Q: The target is DNA polymerase III subunit chi from Paracoccaceae: MGAVLFYRITRSSVDATVRNLATRALSQGWRVAVRGRSTERLDRLDNDLWLGPDEDFLPHGMAGGPYDADQLVLLTTAAAHTNAAVALMALEGADFAPADVTGMERVWVIFDGNDPYQLEVARNQWRMAVSAGLSAQFWAEEDGSWKKKEESGPAT

The starting minibinder is: MKFDKQMQRNIDKARKVIKRFVKKEGIDVDVDKLSDEFLFKYVLGELGDPDTEEAKEEIIEEAKKQ

Predicted starting complex, target first:
């Protein structure tokens, strides 16, 4: 598994995509770290995740509390993953390095494809992943469906 | 045990989820008697999927202790 999957969003909500992927990750027994660029943005995500339907229970929390190590989904701006995450979501231009991929089951790079800054960051991260020899896929949301646009590196 | 606001919020929602589950399945237990410490295990994913027979039995057994 150890693949880096780039998701270029153009119609979907970033927050809904995070919820869906985190739910699937938890069903696999994976703990998740969600890395964002600012605490203000992660506060909005936290609220969106909390306000979902009761049947969509997704335990989560913002980093910095006494129970960080116990969170199944940890929202953080830091590089460290104190909840023992094996899945990483880098949101909207949040940074990561090849070393962050080591030991991960999955890394998702989720970004607004209509934002030139986020697209440029994602393209640089793609080049970094390819240069490091990582397994990588680039998916774009087109016409209401997801299309694989590029693939690189070893088969996972 | 006293949890911080974020974890208490997770525990409170877990209680609501379990209340809906036991009502849907016709299980005669008082979910308000389940301790926060027990629900913390559910929040951690330690009880597994609540739709499994093992999770149902643990919920029932814990509720009977209250």

A: Every structure and binding outcome here is a computational prediction, not an assay result.

Q: Does mutating the binder's asparagine 10 to glutamine outperform the starting design?

A: No, they are predicted to perform alike. In the first helix, Asn10 rests on the target's Pro59 and hydrogen-bonds to Gln71 and the His60 backbone. The longer Gln10 keeps the His60 bond and trades the other contacts for a bond to Asp46 as the binder shifts. Asparagine stays.

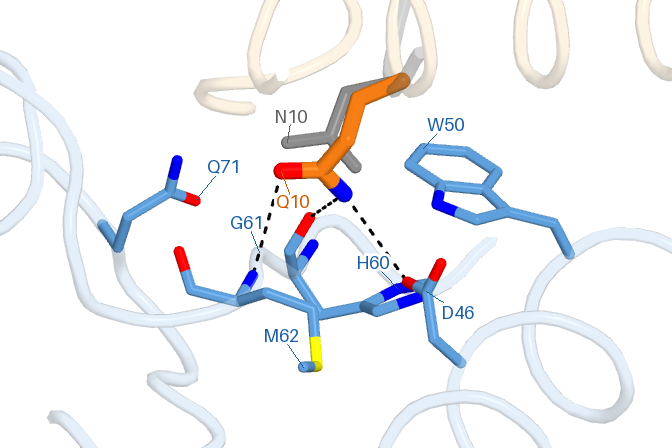
Asparagine 10 (gray, overlaid) to glutamine (orange), with the target's Asp46, His60 and Gln71 in blue. Here and below, any dashes link polar atoms that lie close in one sampled model; the text follows the consensus of the predictions, so the two can differ.

Q: What does aspartate 51 to asparagine do to the strength of the complex?

A: It strengthens it in the model. The binder's loop residue Asp51 has no stable partner, whereas Asn51 hydrogen-bonds to the target's Phe57 backbone. The binder's Pro50 also settles against Phe57 and Leu72, though Lys13 loses some contacts. Shedding a negative charge near the target's acidic loop may help. This becomes the working design.

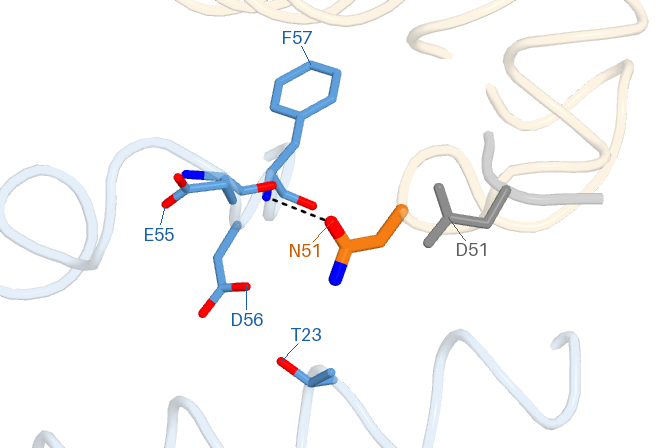
Aspartate 51 to asparagine, with the target's Glu55, Asp56 and Phe57.

Q: Does aspartate 49 to proline damage the interface?

A: Yes, binding likely suffers badly. In the same binder loop, Asp49 lies against the target's Leu26, while Pro49 finds no lasting contact. The binder shifts and its Arg9 loses a salt bridge to Asp46. Proline's rigid backbone may distort the loop.

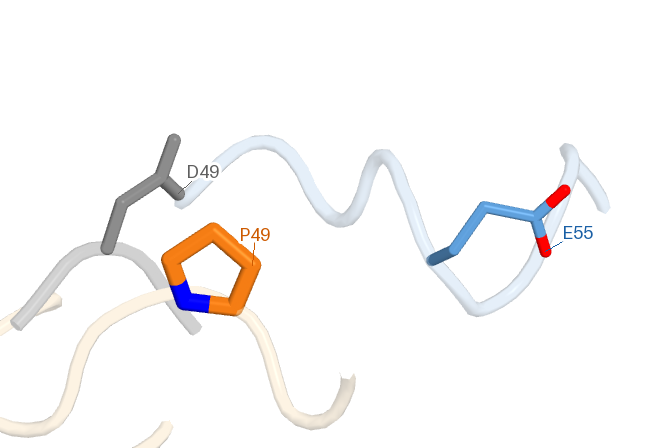
Aspartate 49 to proline, with the target's Glu55.

Q: Give me a call on methionine 7 to leucine: keep, cut or indifferent?

A: Cut; predicted binding worsens sharply. Either side chain reaches from the first helix to the target's Tyr67, but the binder's Phe3 loses that ring in the mutant. Branched leucine may fit less well than flexible methionine, though the contacts hardly explain so large a drop.

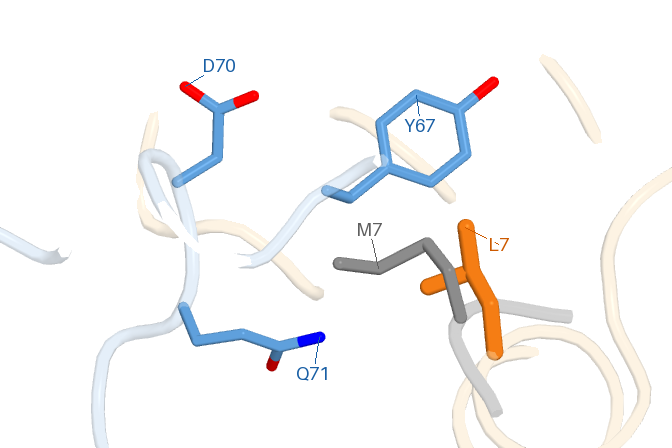
Methionine 7 to leucine, with the target's Tyr67, Asp70 and Gln71.

Q: Does leucine 44 to lysine enhance binding?

A: Yes, it is predicted to. In the second helix, Leu44 simply leans on the target's Asp70. Lys44 keeps that contact, adds a salt bridge to it, and hydrogen-bonds through its backbone to the target's Arg31. The binder's Met7 also reaches Asp70. A positive charge plausibly suits this acidic spot, and the mutation joins the working design.

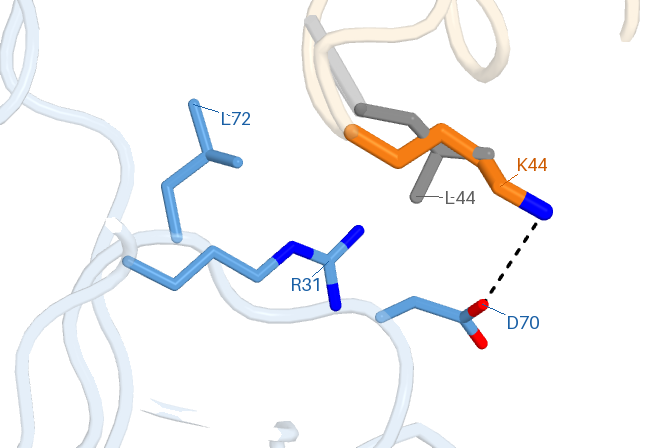
Leucine 44 to lysine, with the target's Arg31, Asp70 and Leu72.

Q: Does the lysine 44 to phenylalanine mutant outperform the working design?

A: No, it is predicted to underperform by a wide margin. The ring touches the target's Asp70, but the salt bridge and Arg31 bond vanish, as does the bond from the binder's Asn10 to Gln71. Bulk apparently cannot replace charge.

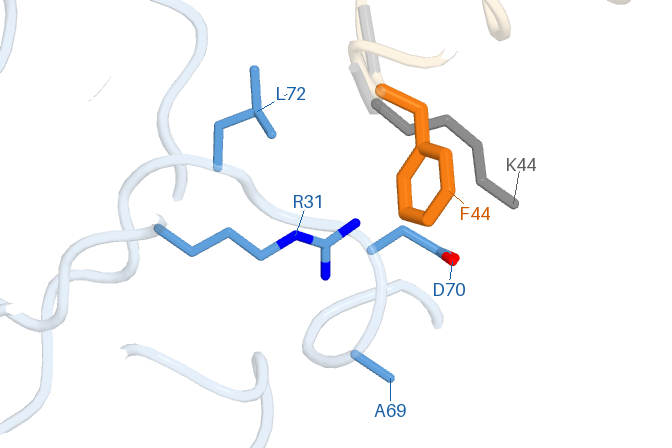
Lysine 44 to phenylalanine, with the target's Arg31, Asp70 and Leu72.

Q: What does asparagine 10 to aspartate do to the complex?

A: It greatly weakens it in the model. Asp10 loses the bonds to the target's His60 and Gln71 and lies against Trp50, close to negatively charged Asp46, with the binder displaced. Since glutamine is tolerated, this site probably wants a neutral hydrogen-bond donor.

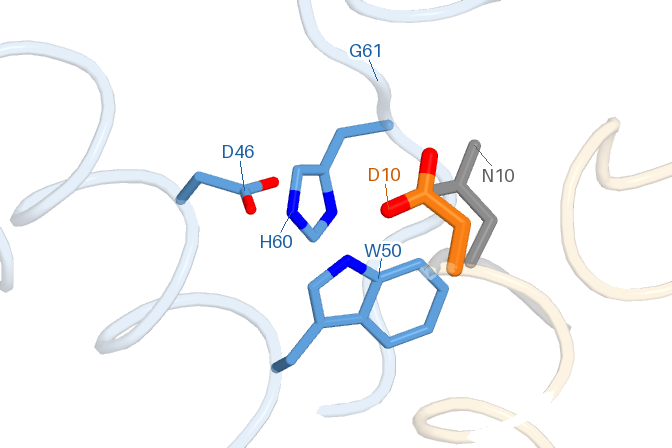
Asparagine 10 to aspartate, with the target's Asp46, Trp50 and His60.

Q: Does asparagine 51 to leucine harm the interface?

A: No, binding likely holds. Leu51 swaps the backbone hydrogen bond for packing against the target's Thr23 and Phe57, while the binder's Ala14 and Tyr42 lose Phe57. The bond seems replaceable, so asparagine's advantage over aspartate may lie in being uncharged. Asn51 stays.

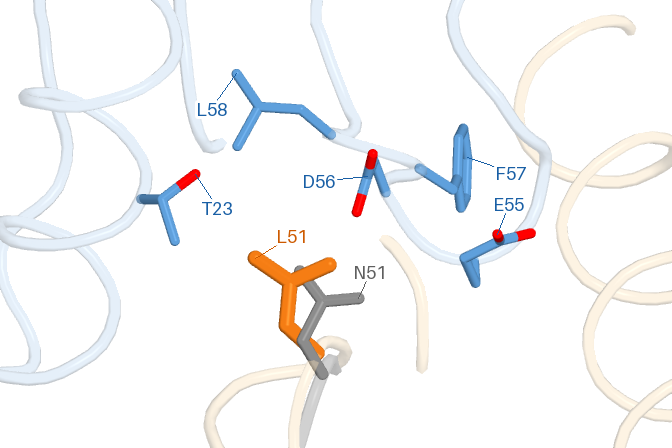
Asparagine 51 to leucine, with the target's Thr23 and Phe57.

Q: Keep, cut or indifferent on arginine 9 to histidine?

A: Indifferent; predicted binding is flat. Arg9, in the first helix, pairs with the target's Asp46 and rests on Trp50. His9 retains only Trp50, suggesting the salt bridge adds little. Arginine remains.

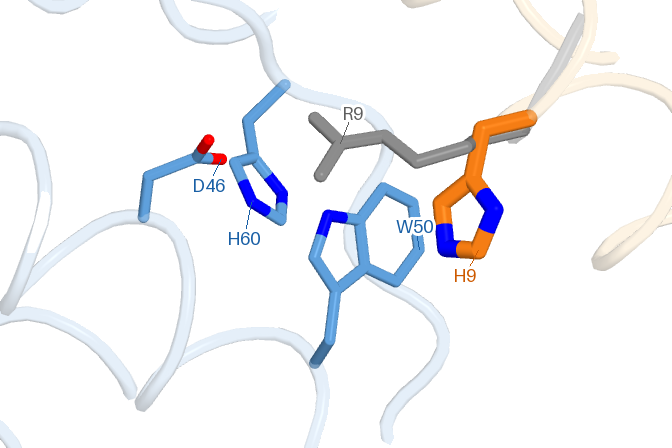
Arginine 9 to histidine, with the target's Asp46, Trp50 and His60.

Q: Does aspartate 4 to lysine enhance binding?

A: No, it reduces predicted binding. Just before the first helix, Asp4 nestles against the target's Pro66 and Tyr67. Lys4 offers only a backbone hydrogen bond to Tyr67, and the binder's Met7 loses Asp70. Aspartate often stabilizes the start of a helix, which may also matter.

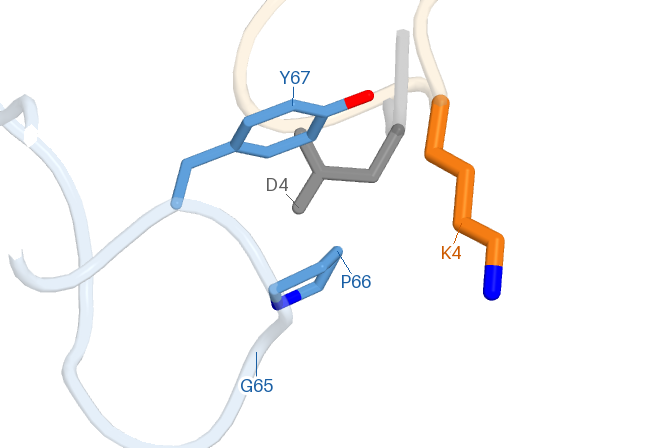
Aspartate 4 to lysine, with the target's Gly65, Pro66 and Tyr67.

Q: Does lysine 44 to isoleucine beat the working design?

A: No, it is predicted to underperform. Ile44 touches the target's Asp70 without the salt bridge or Arg31 bond, and the binder shifts, its Lys2 and Asp4 losing Tyr67. Again, a hydrophobic side chain seems a poor partner for Asp70.

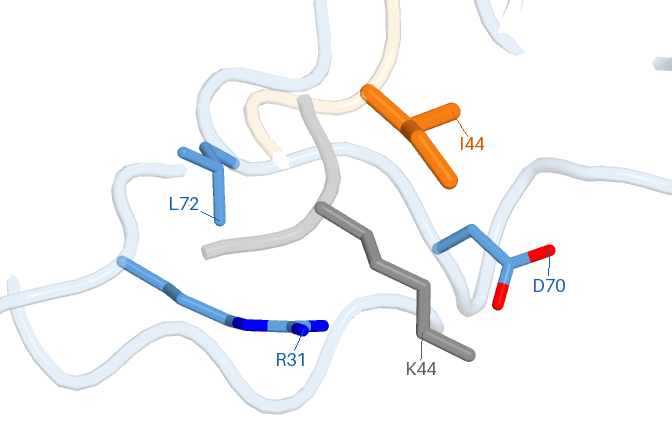
Lysine 44 to isoleucine, with the target's Arg31, Asp70 and Leu72.

Q: What does phenylalanine 3 to tyrosine do to the strength of the complex?

A: Nothing notable in the prediction. From the binder's opening loop, either ring lies against the target's Tyr67, and the added hydroxyl gains no partner there. Phenylalanine stays.

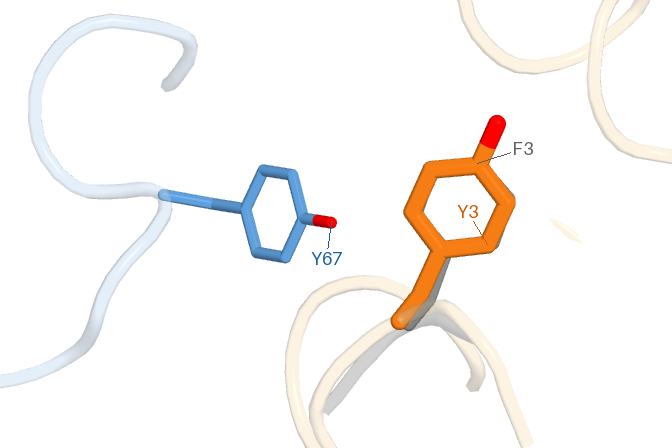
Phenylalanine 3 to tyrosine, with the target's Tyr67.

Q: Does valine 43 to lysine damage the interface?

A: Yes, binding likely suffers severely. Val43, in the second helix, sits against the target's Phe57. Lys43 instead touches Pro59 and hydrogen-bonds to Gln71 and the Asp70 backbone. Meanwhile the binder's Lys44 loses Arg31, Asp49 loses Leu26 and Pro50 loses Leu72. A long, charged side chain probably disrupts this hydrophobic patch more than its new bonds repay.

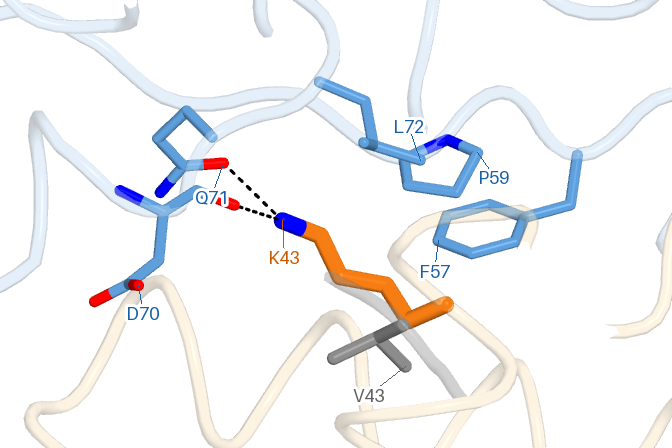
Valine 43 to lysine, with the target's Phe57, Pro59, Asp70 and Gln71.

Q: What is your call on arginine 20 to alanine?

A: Indifferent; modelled binding is level. Arg20, farther along the first helix, touches the target's Asp54 and forms a salt bridge with it. Ala20 loses both interactions, so the pair seems dispensable, perhaps because water competes for the charges. Arginine stays.

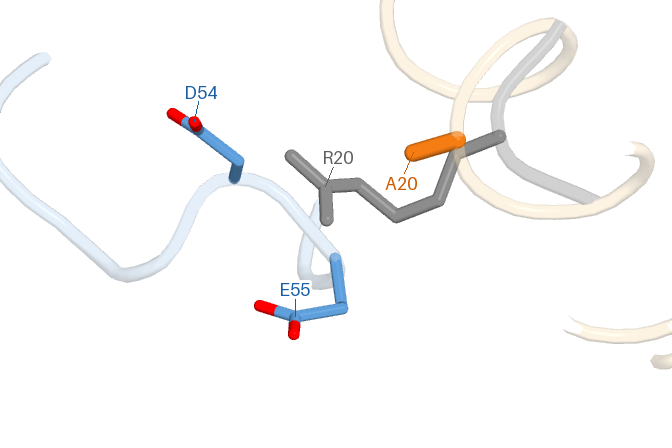
Arginine 20 to alanine, with the target's Asp54 and Glu55.

Q: Does lysine 44 to arginine enhance binding?

A: No, predicted binding is essentially unaltered. Arg44 preserves the salt bridge to the target's Asp70 and the backbone bond to Arg31, though its charge comes near Arg31's own. Either positive side chain appears to serve, and lysine remains.

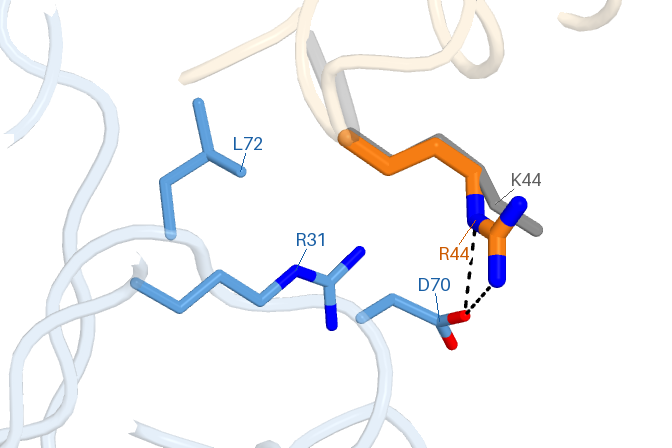
Lysine 44 to arginine, with the target's Arg31, Asp70 and Leu72.

Q: Does arginine 20 to glutamine outperform the working design?

A: No, they are predicted to perform alike. Gln20 gives up the salt bridge and only grazes the target's Asp54. As with alanine, little seems to depend on that contact, and the mutation is not kept.

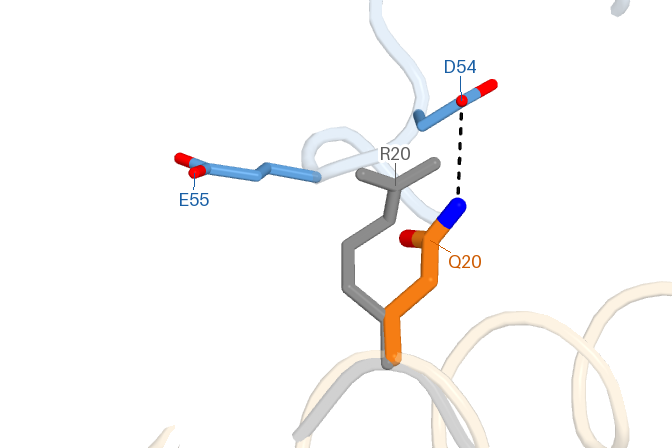
Arginine 20 to glutamine, with the target's Asp54 and Glu55.

Q: Which design comes out best?

A: The one combining aspartate 51 to asparagine with leucine 44 to lysine. It is predicted to bind far better than the start, with a confidently modelled interface: MKFDKQMQRNIDKARKVIKRFVKKEGIDVDVDKLSDEFLFKYVKGELGDPNTEEAKEEIIEEAKKQ

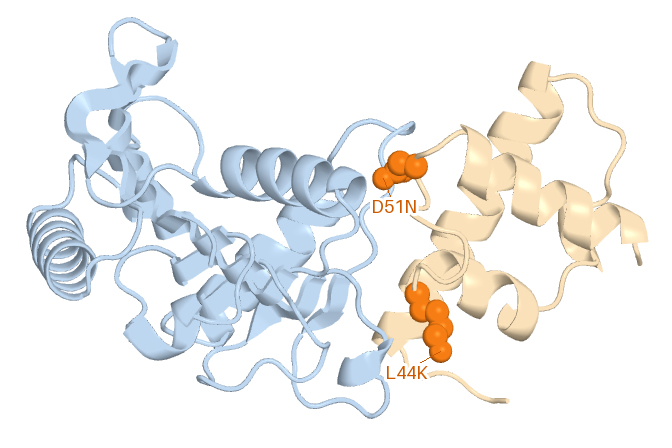
The final complex, with the target pale blue, the binder pale orange and the changed side chains as orange spheres.

Q: What does this target want from a binder?

A: The predictions favor covering two target aromatics. Tyr67 takes the binder's Phe3, Asp4 and Met7, with tyrosine also acceptable at position 3. Phe57 takes Lys13, Ala14, Val17, Tyr42, Val43 and Pro50, though only Val43 among these is probed by mutation.

They also favor lysine or arginine at binder position 44, facing the target's Asp70, a neutral amide at 10 to bond with the His60 backbone, and an uncharged asparagine or leucine at 51. The salt bridges from binder positions 9 and 20 appear optional.

They argue against aspartate at binder positions 10 and 51, hydrophobic side chains at 44, lysine at 4 or 43, leucine at 7 and proline at 49.